Q: What surface of the target does this nanobody cover? The target is multidrug-efflux transporter 1 regulator: MENKKLFQIGDVAKMFHISVGSLRRYEQAGLLKPEYTDPETGYRYYSARQFEVLNTIRYLRVLDMPLGQIGEFLGNRDIDVIEAKLLNQKKLIEKKRRELETIECKI

The starting nanobody, numbered sequentially along its chain, is: QLQLVESGGGLVQAGGSMRLSCAASGSILFYAFGWHRQAPGKQRELVAAIAGDVTYDDDSVKGRFTISRDNTKNTVYLQMNSLKVEDTAVYYCARTAYVGGKFHDYWGQGTQVTVSS

Folding the sequences together gives this model.
Amino acid sequence: MENKKLFQIGDVAKMFHISVGSLRRYEQAGLLKPEYTDPETGYRYYSARQFEVLNTIRYLRVLDMPLGQIGEFLGNRDIDVIEAKLLNQKKLIEKKRRELETIECKI
Amino acid sequence: QLQLVESGGGLVQAGGSMRLSCAASGSILFYAFGWHRQAPGKQRELVAAIAGDVTYDDDSVKGRFTISRDNTKNTVYLQMNSLKVEDTAVYYCARTAYVGGKFHDYWGQGTQVTVSS
């Protein structure tokens, strides 16, 4: 993706269904820096190519991974390992769903 | 190696519809994909993007173009409705990956879309 199109932090927050505060926390934790920060206003802008990292952080947060672990994961890792871990978590969620459905069928 | 193959382009009358496909040689899970276009004499511009269940469409195509994906076929789509002559361009599929602390872009060869009045 080209990174010439920029999105304000508020628009990104809406797109990913997260708070602006969360994006600020990701920046403070070193997970993701804005593509551009306006030196006069301080407004933060992101690019479409950062959407992959945002989506990865969002999914790992849904799985209750702490920000420190996410940072370690992103900074020193192979994308194939992330994919494998997310697929394993999906399997665990599916197993729990089947178990809950079984309990629901027994009165 | 990853390969991206665009298809579905061609000639269409203004007001018509067309669907572009971007077939990936590997999994599309956990990647961002974008459709870009380049009209003659113009810069390549992002038209639509998808990452997970989050999508974006540029203001120039808002409400007319829809990006989607089929993870079982490792294919990303661009549904183009209400086409205008101004949409005439070469359309490129691109994948972005974050590997080793860097962003890596993979580009398809492009497919021509021509909208006639």

A: It covers a mostly helical surface that mixes hydrophobic and charged side chains, along with the target's N-terminal loop. All structures and outcomes here are computed predictions, untested by experiment. Each mutant is compared with the reference, the best design so far.

Q: What does Y56F do to the interaction?

A: Nothing notable; the predicted interaction holds, and the reference stays. In CDR2, Y56 rests against target F7 and M15. Phenylalanine keeps F7 and trades M15 for K5, so the hydroxyl seems dispensable.

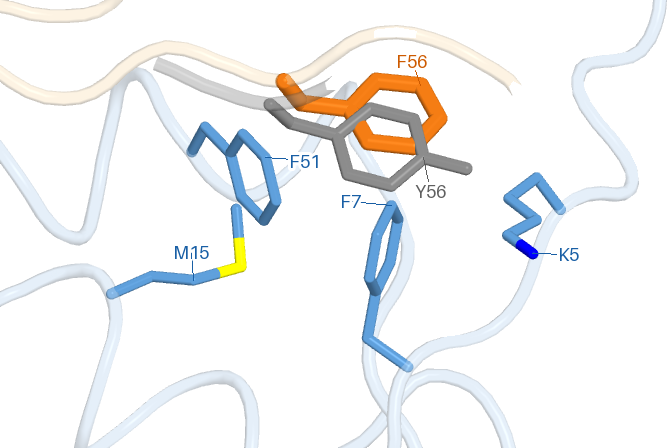
Y56F beside target K5, F7, M15 and F51, with the old side chain gray, the new one orange and target residues blue. Throughout, dashed lines are the polar contacts of just the one model drawn; the text goes by what most predictions agree on, which may be fewer bonds.

Q: How does binding shift, if at all, with G52A+D105T?

A: It is predicted to shift downward. G52 in CDR2 grazes target N55 and Y59, while D105 in CDR3 lies against target M1 and hydrogen-bonds to its backbone. The mutant has no reliable pose, and neither edit can be singled out.

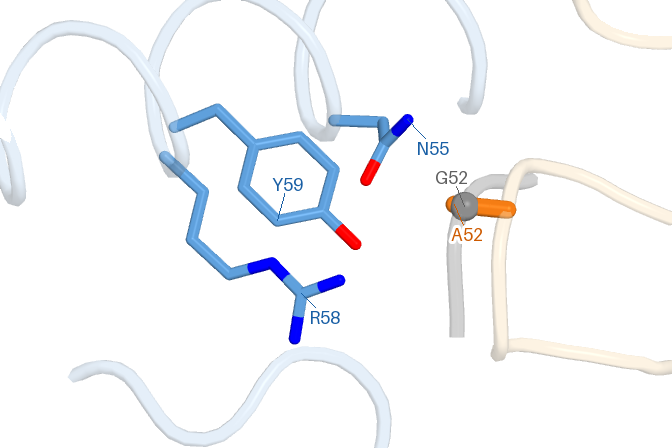
G52A beside target N55, R58 and Y59.

Q: What's the likely effect of F33V+D53Y?

A: A loss in predicted binding. F33 in CDR1 only brushes target M1, but D53 in CDR2 forms a salt bridge with target R58. Removing that charge may be the cost, though the edits come together and the new pose is uncertain.

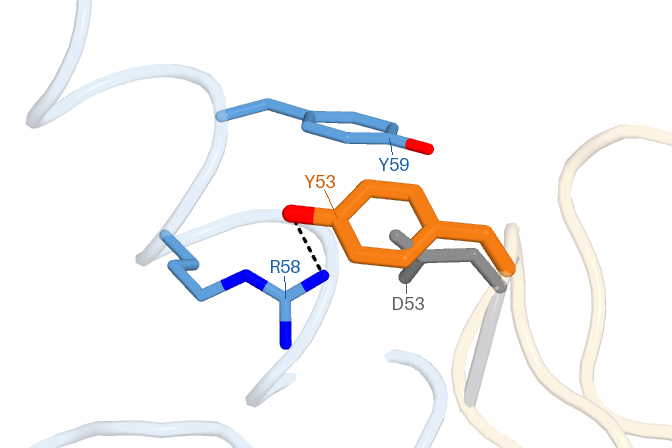
D53Y beside target R58 and Y59.

Q: How does V54M affect the bound state?

A: The modelled bound state is destabilised. V54 in CDR2 nestles against target M15 and F16. The longer methionine may not fit there, but its contacts cannot be placed with confidence.

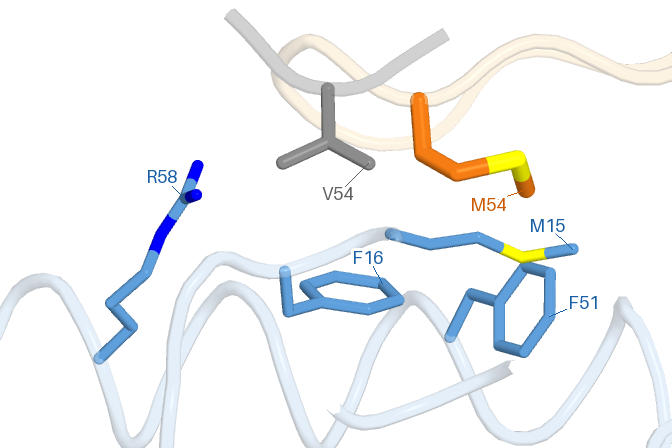
V54M beside target M15, F16, F51 and R58.

Q: Does V99G leave the target bound more firmly?

A: Yes, more firmly by prediction, and this becomes the reference. V99 in CDR3 leans on target I79, whereas glycine only skims R77 and I79. Binder D105 also leaves target M1 for a salt bridge with R49. Glycine's flexibility may let the loop settle differently.

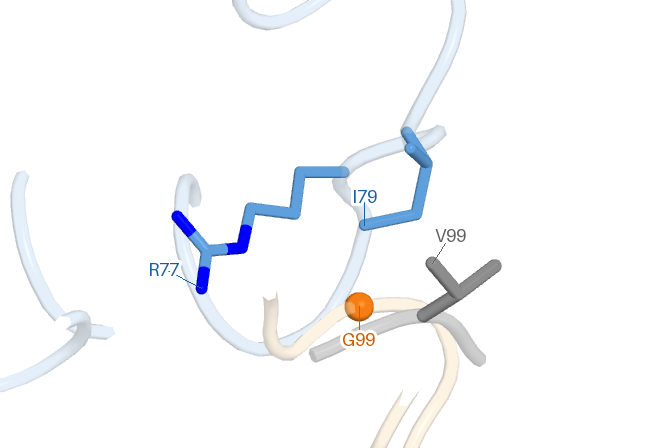
V99G beside target R77 and I79.

Q: What does A32D do to the interaction?

A: It greatly loosens the predicted interaction. A32 in CDR1 sits against target E52, so aspartate would bring two negative charges together. Repulsion is a plausible cause, although no dependable pose emerges.

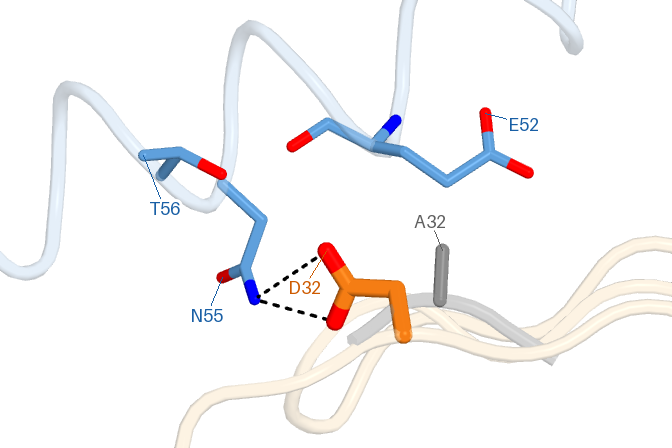
A32D beside target E52, N55 and T56.

Q: Does binding shift with R95I?

A: Computed binding hardly shifts, so R95 stays. This CDR3 arginine grazes target I79, and isoleucine finds no lasting contact. The pose moves: binder F103 gains target V53, while binder F30 loses target Y59 and binder Y98 loses its backbone hydrogen bond to target E52. These changes may offset each other.

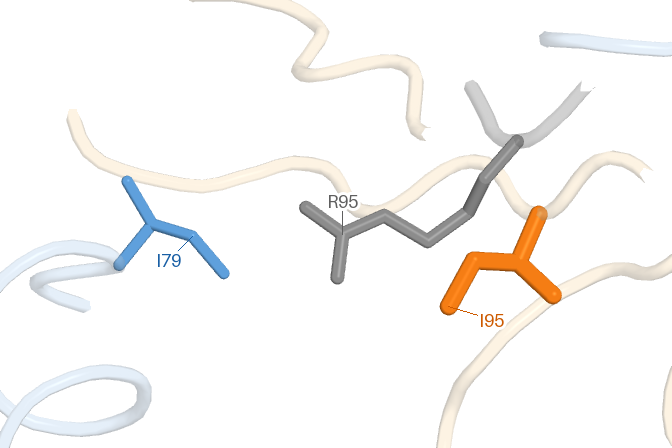
R95I beside target I79.

Q: What should I expect from A51I?

A: Likely no real change in predicted binding, and the edit is not kept. Either side chain at this CDR2 position meets target F51 and N55, so the extra bulk seems tolerated without finding new partners.

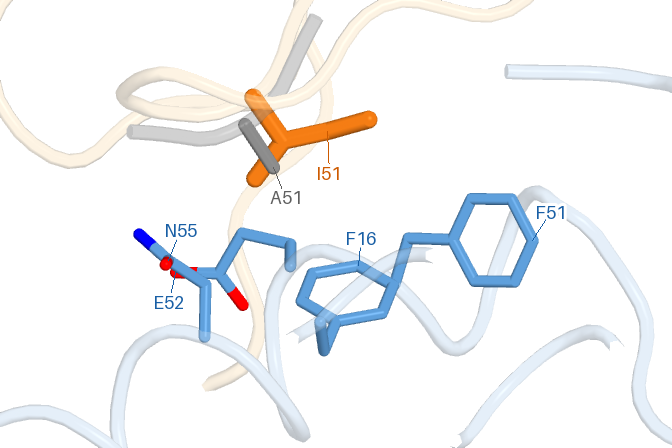
A51I beside target F16, F51, E52 and N55.

Q: How would you characterise the bound state with D105N?

A: Its modelled stability is essentially unaltered, so D105 stays. Asparagine gives up the salt bridge to target R49 but removes a negative charge near target E2. It touches target M1, as binder W107 now does, while binder F30 loses target Y59. The trade appears even.

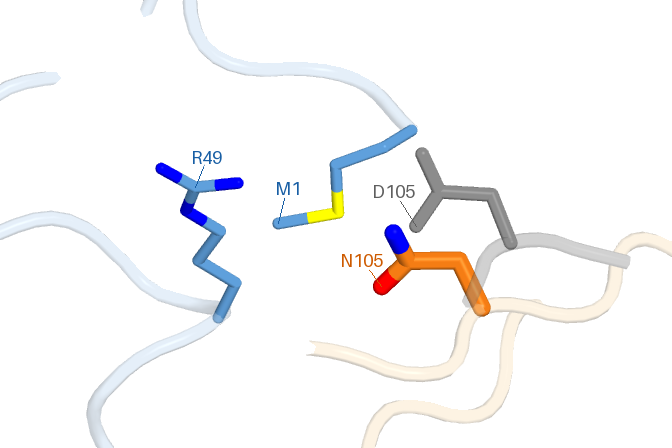
D105N beside target M1 and R49.

Q: Is the target held more firmly with A32L?

A: Yes, more firmly in the model, making this the reference. Leucine keeps alanine's contact with target E52 and reaches M1 and R49, probably lying along their nonpolar stretches. Binder R95 gains a salt bridge with target E83, and binder A97 and F103 pick up target I79 and V53, respectively. Binder D105 loses its bridge to target R49.

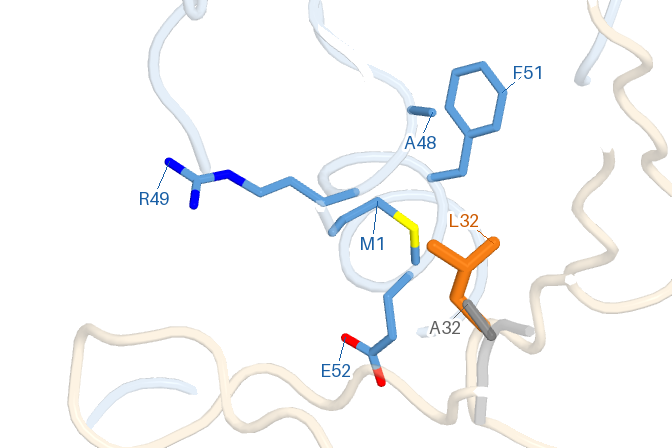
A32L beside target M1, A48, R49, F51 and E52.

Q: What does L29F do to the interaction?

A: Nothing notable is predicted, and the reference stands. L29 in CDR1 lightly touches target N55 and Y59, and phenylalanine makes no consistent contact, so little seems at stake in this pose.

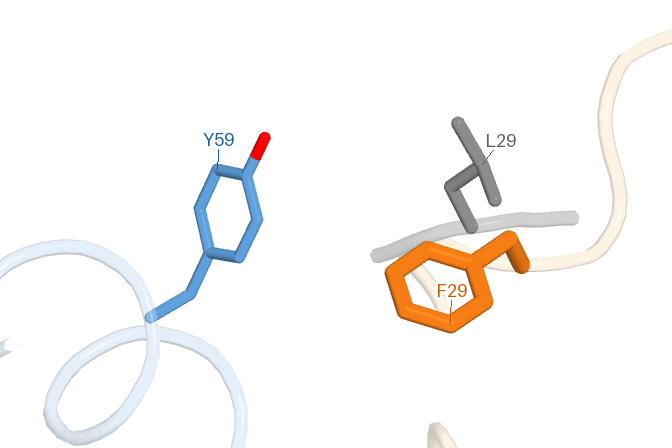
L29F beside target Y59.

Q: How does binding respond to T96N?

A: It shifts downward in the prediction. T96 in CDR3 skims target M1, R49 and E52; asparagine retains only the faint E52 contact, and binder F103 loses target V53. The branched threonine may help hold the loop in shape.

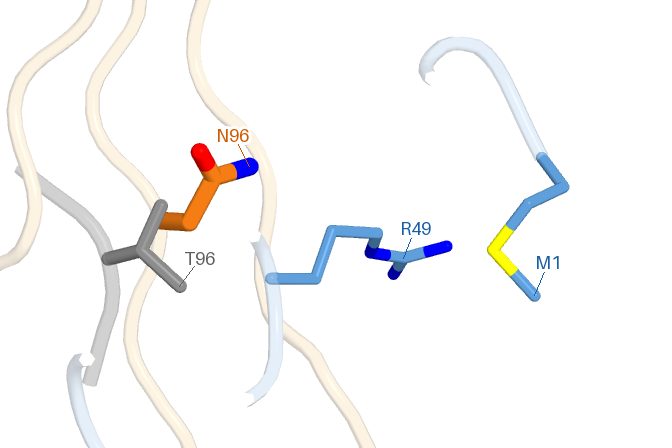
T96N beside target M1 and R49.

Q: What's the likely effect of L29F+Y56I?

A: A gain in predicted binding, and both edits enter the reference. Where Y56 rests on target F7, isoleucine reaches F7, A48 and F51. F29 now settles against target Y59, which leucine only grazes. Binder V54 gains target F51, while binder Y31 loses a hydrogen bond to target E83. Since L29F alone changes little, Y56I probably matters, perhaps by fitting this hydrophobic patch better, but it may need F29 as a partner.

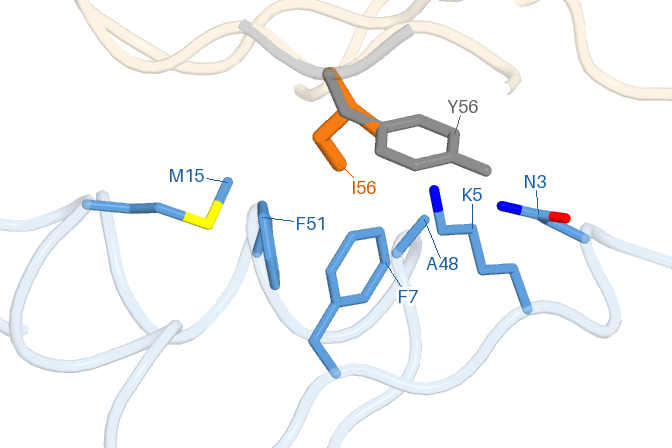
Y56I beside target K5, F7, M15, A48 and F51.

Q: What is the impact of F103P on the bound state?

A: The computed bound state is strongly destabilised. F103 in CDR3 spans target R49, Q50 and V53, while proline keeps only R49 and may distort the loop. Binder I56 loses target A48 and F51, and binder Y98 loses target L74. New polar contacts from binder Y31, D57 and D105 apparently cannot compensate.

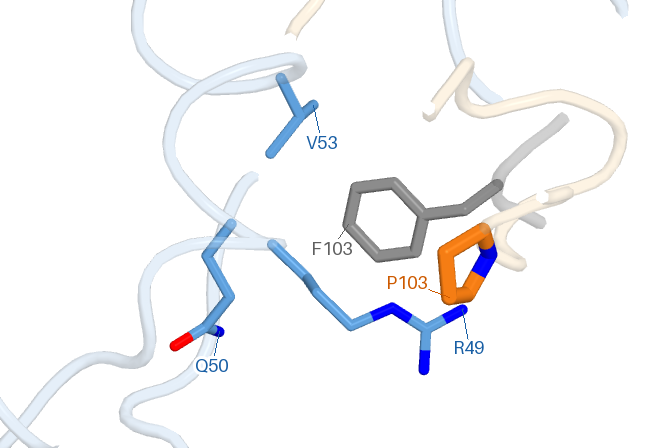
F103P beside target R49, Q50 and V53.

Q: Does D57Y hold the target more firmly than the reference does?

A: No, about as firmly by prediction, so D57 stays. Both side chains at this CDR2 position merely brush target K5, which suggests a peripheral site.

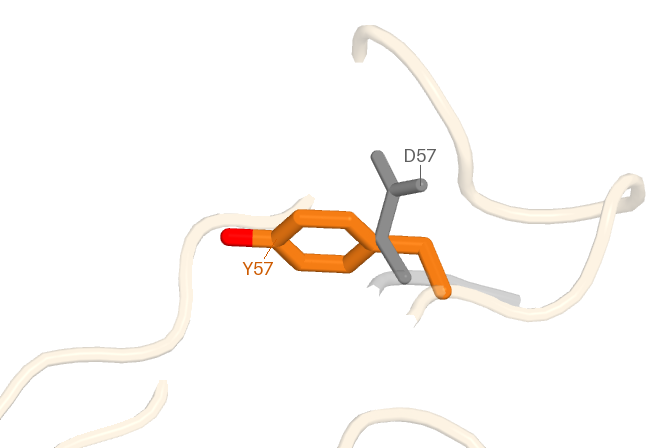
D57Y, with no target residue close enough to be drawn.

Q: What does K102E do to the interaction?

A: It tightens the predicted interaction and joins the reference. Neither side chain at this CDR3 position keeps contact with the target, so direct contacts don't explain the gain. The effect may be indirect: binder G100 gains a hydrogen bond between its backbone and that of target N76, and binder F30 reaches target L87.

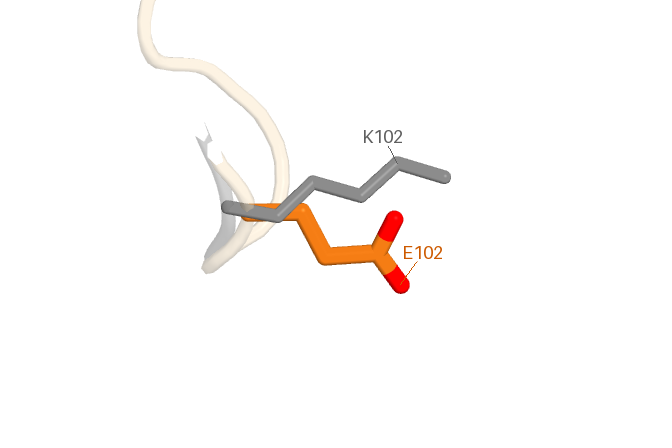
K102E, with no target residue near enough to show.

Q: Which design is best overall?

A: The one carrying L29F+A32L+Y56I+V99G+K102E, which is predicted to bind far better than the start, with a confidently modelled interface: QLQLVESGGGLVQAGGSMRLSCAASGSIFFYLFGWHRQAPGKQRELVAAIAGDVTIDDDSVKGRFTISRDNTKNTVYLQMNSLKVEDTAVYYCARTAYGGGEFHDYWGQGTQVTVSS

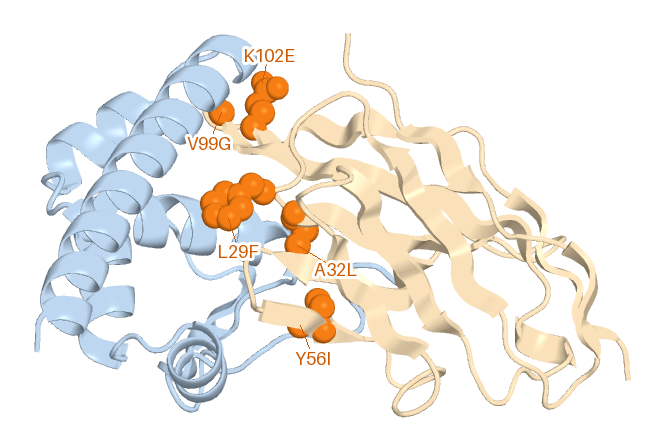
The whole final complex, with the target pale blue, the binder pale orange and side chains that differ from the start as orange spheres.

Q: So what does this target want from a binder?

A: The predictions favor hydrophobic contact from all three CDRs. In CDR1, aromatic F29 and F30 cover target Y59 and K90, with F30 extending to target L86 and L87, and leucine at binder position 32 suits target R49 and E52. In CDR2, branched V54 and I56 share the patch around target F7, M15, F16 and F51. In CDR3, the rings of Y98 and F103 meet target V53, and the loop does better with T96, G99 and E102, possibly through its shape. Salt bridges from binder D53 and D59 to target R58 and K5, respectively, add polar support, as do backbone hydrogen bonds from binder Y98 and G100.

The predictions argue most strongly against aspartate at binder position 32 and proline at 103, and also against methionine at 54 and asparagine at 96. Keeping binder G52, F33 and D53 is prudent but less certain, since each changes only as part of a pair.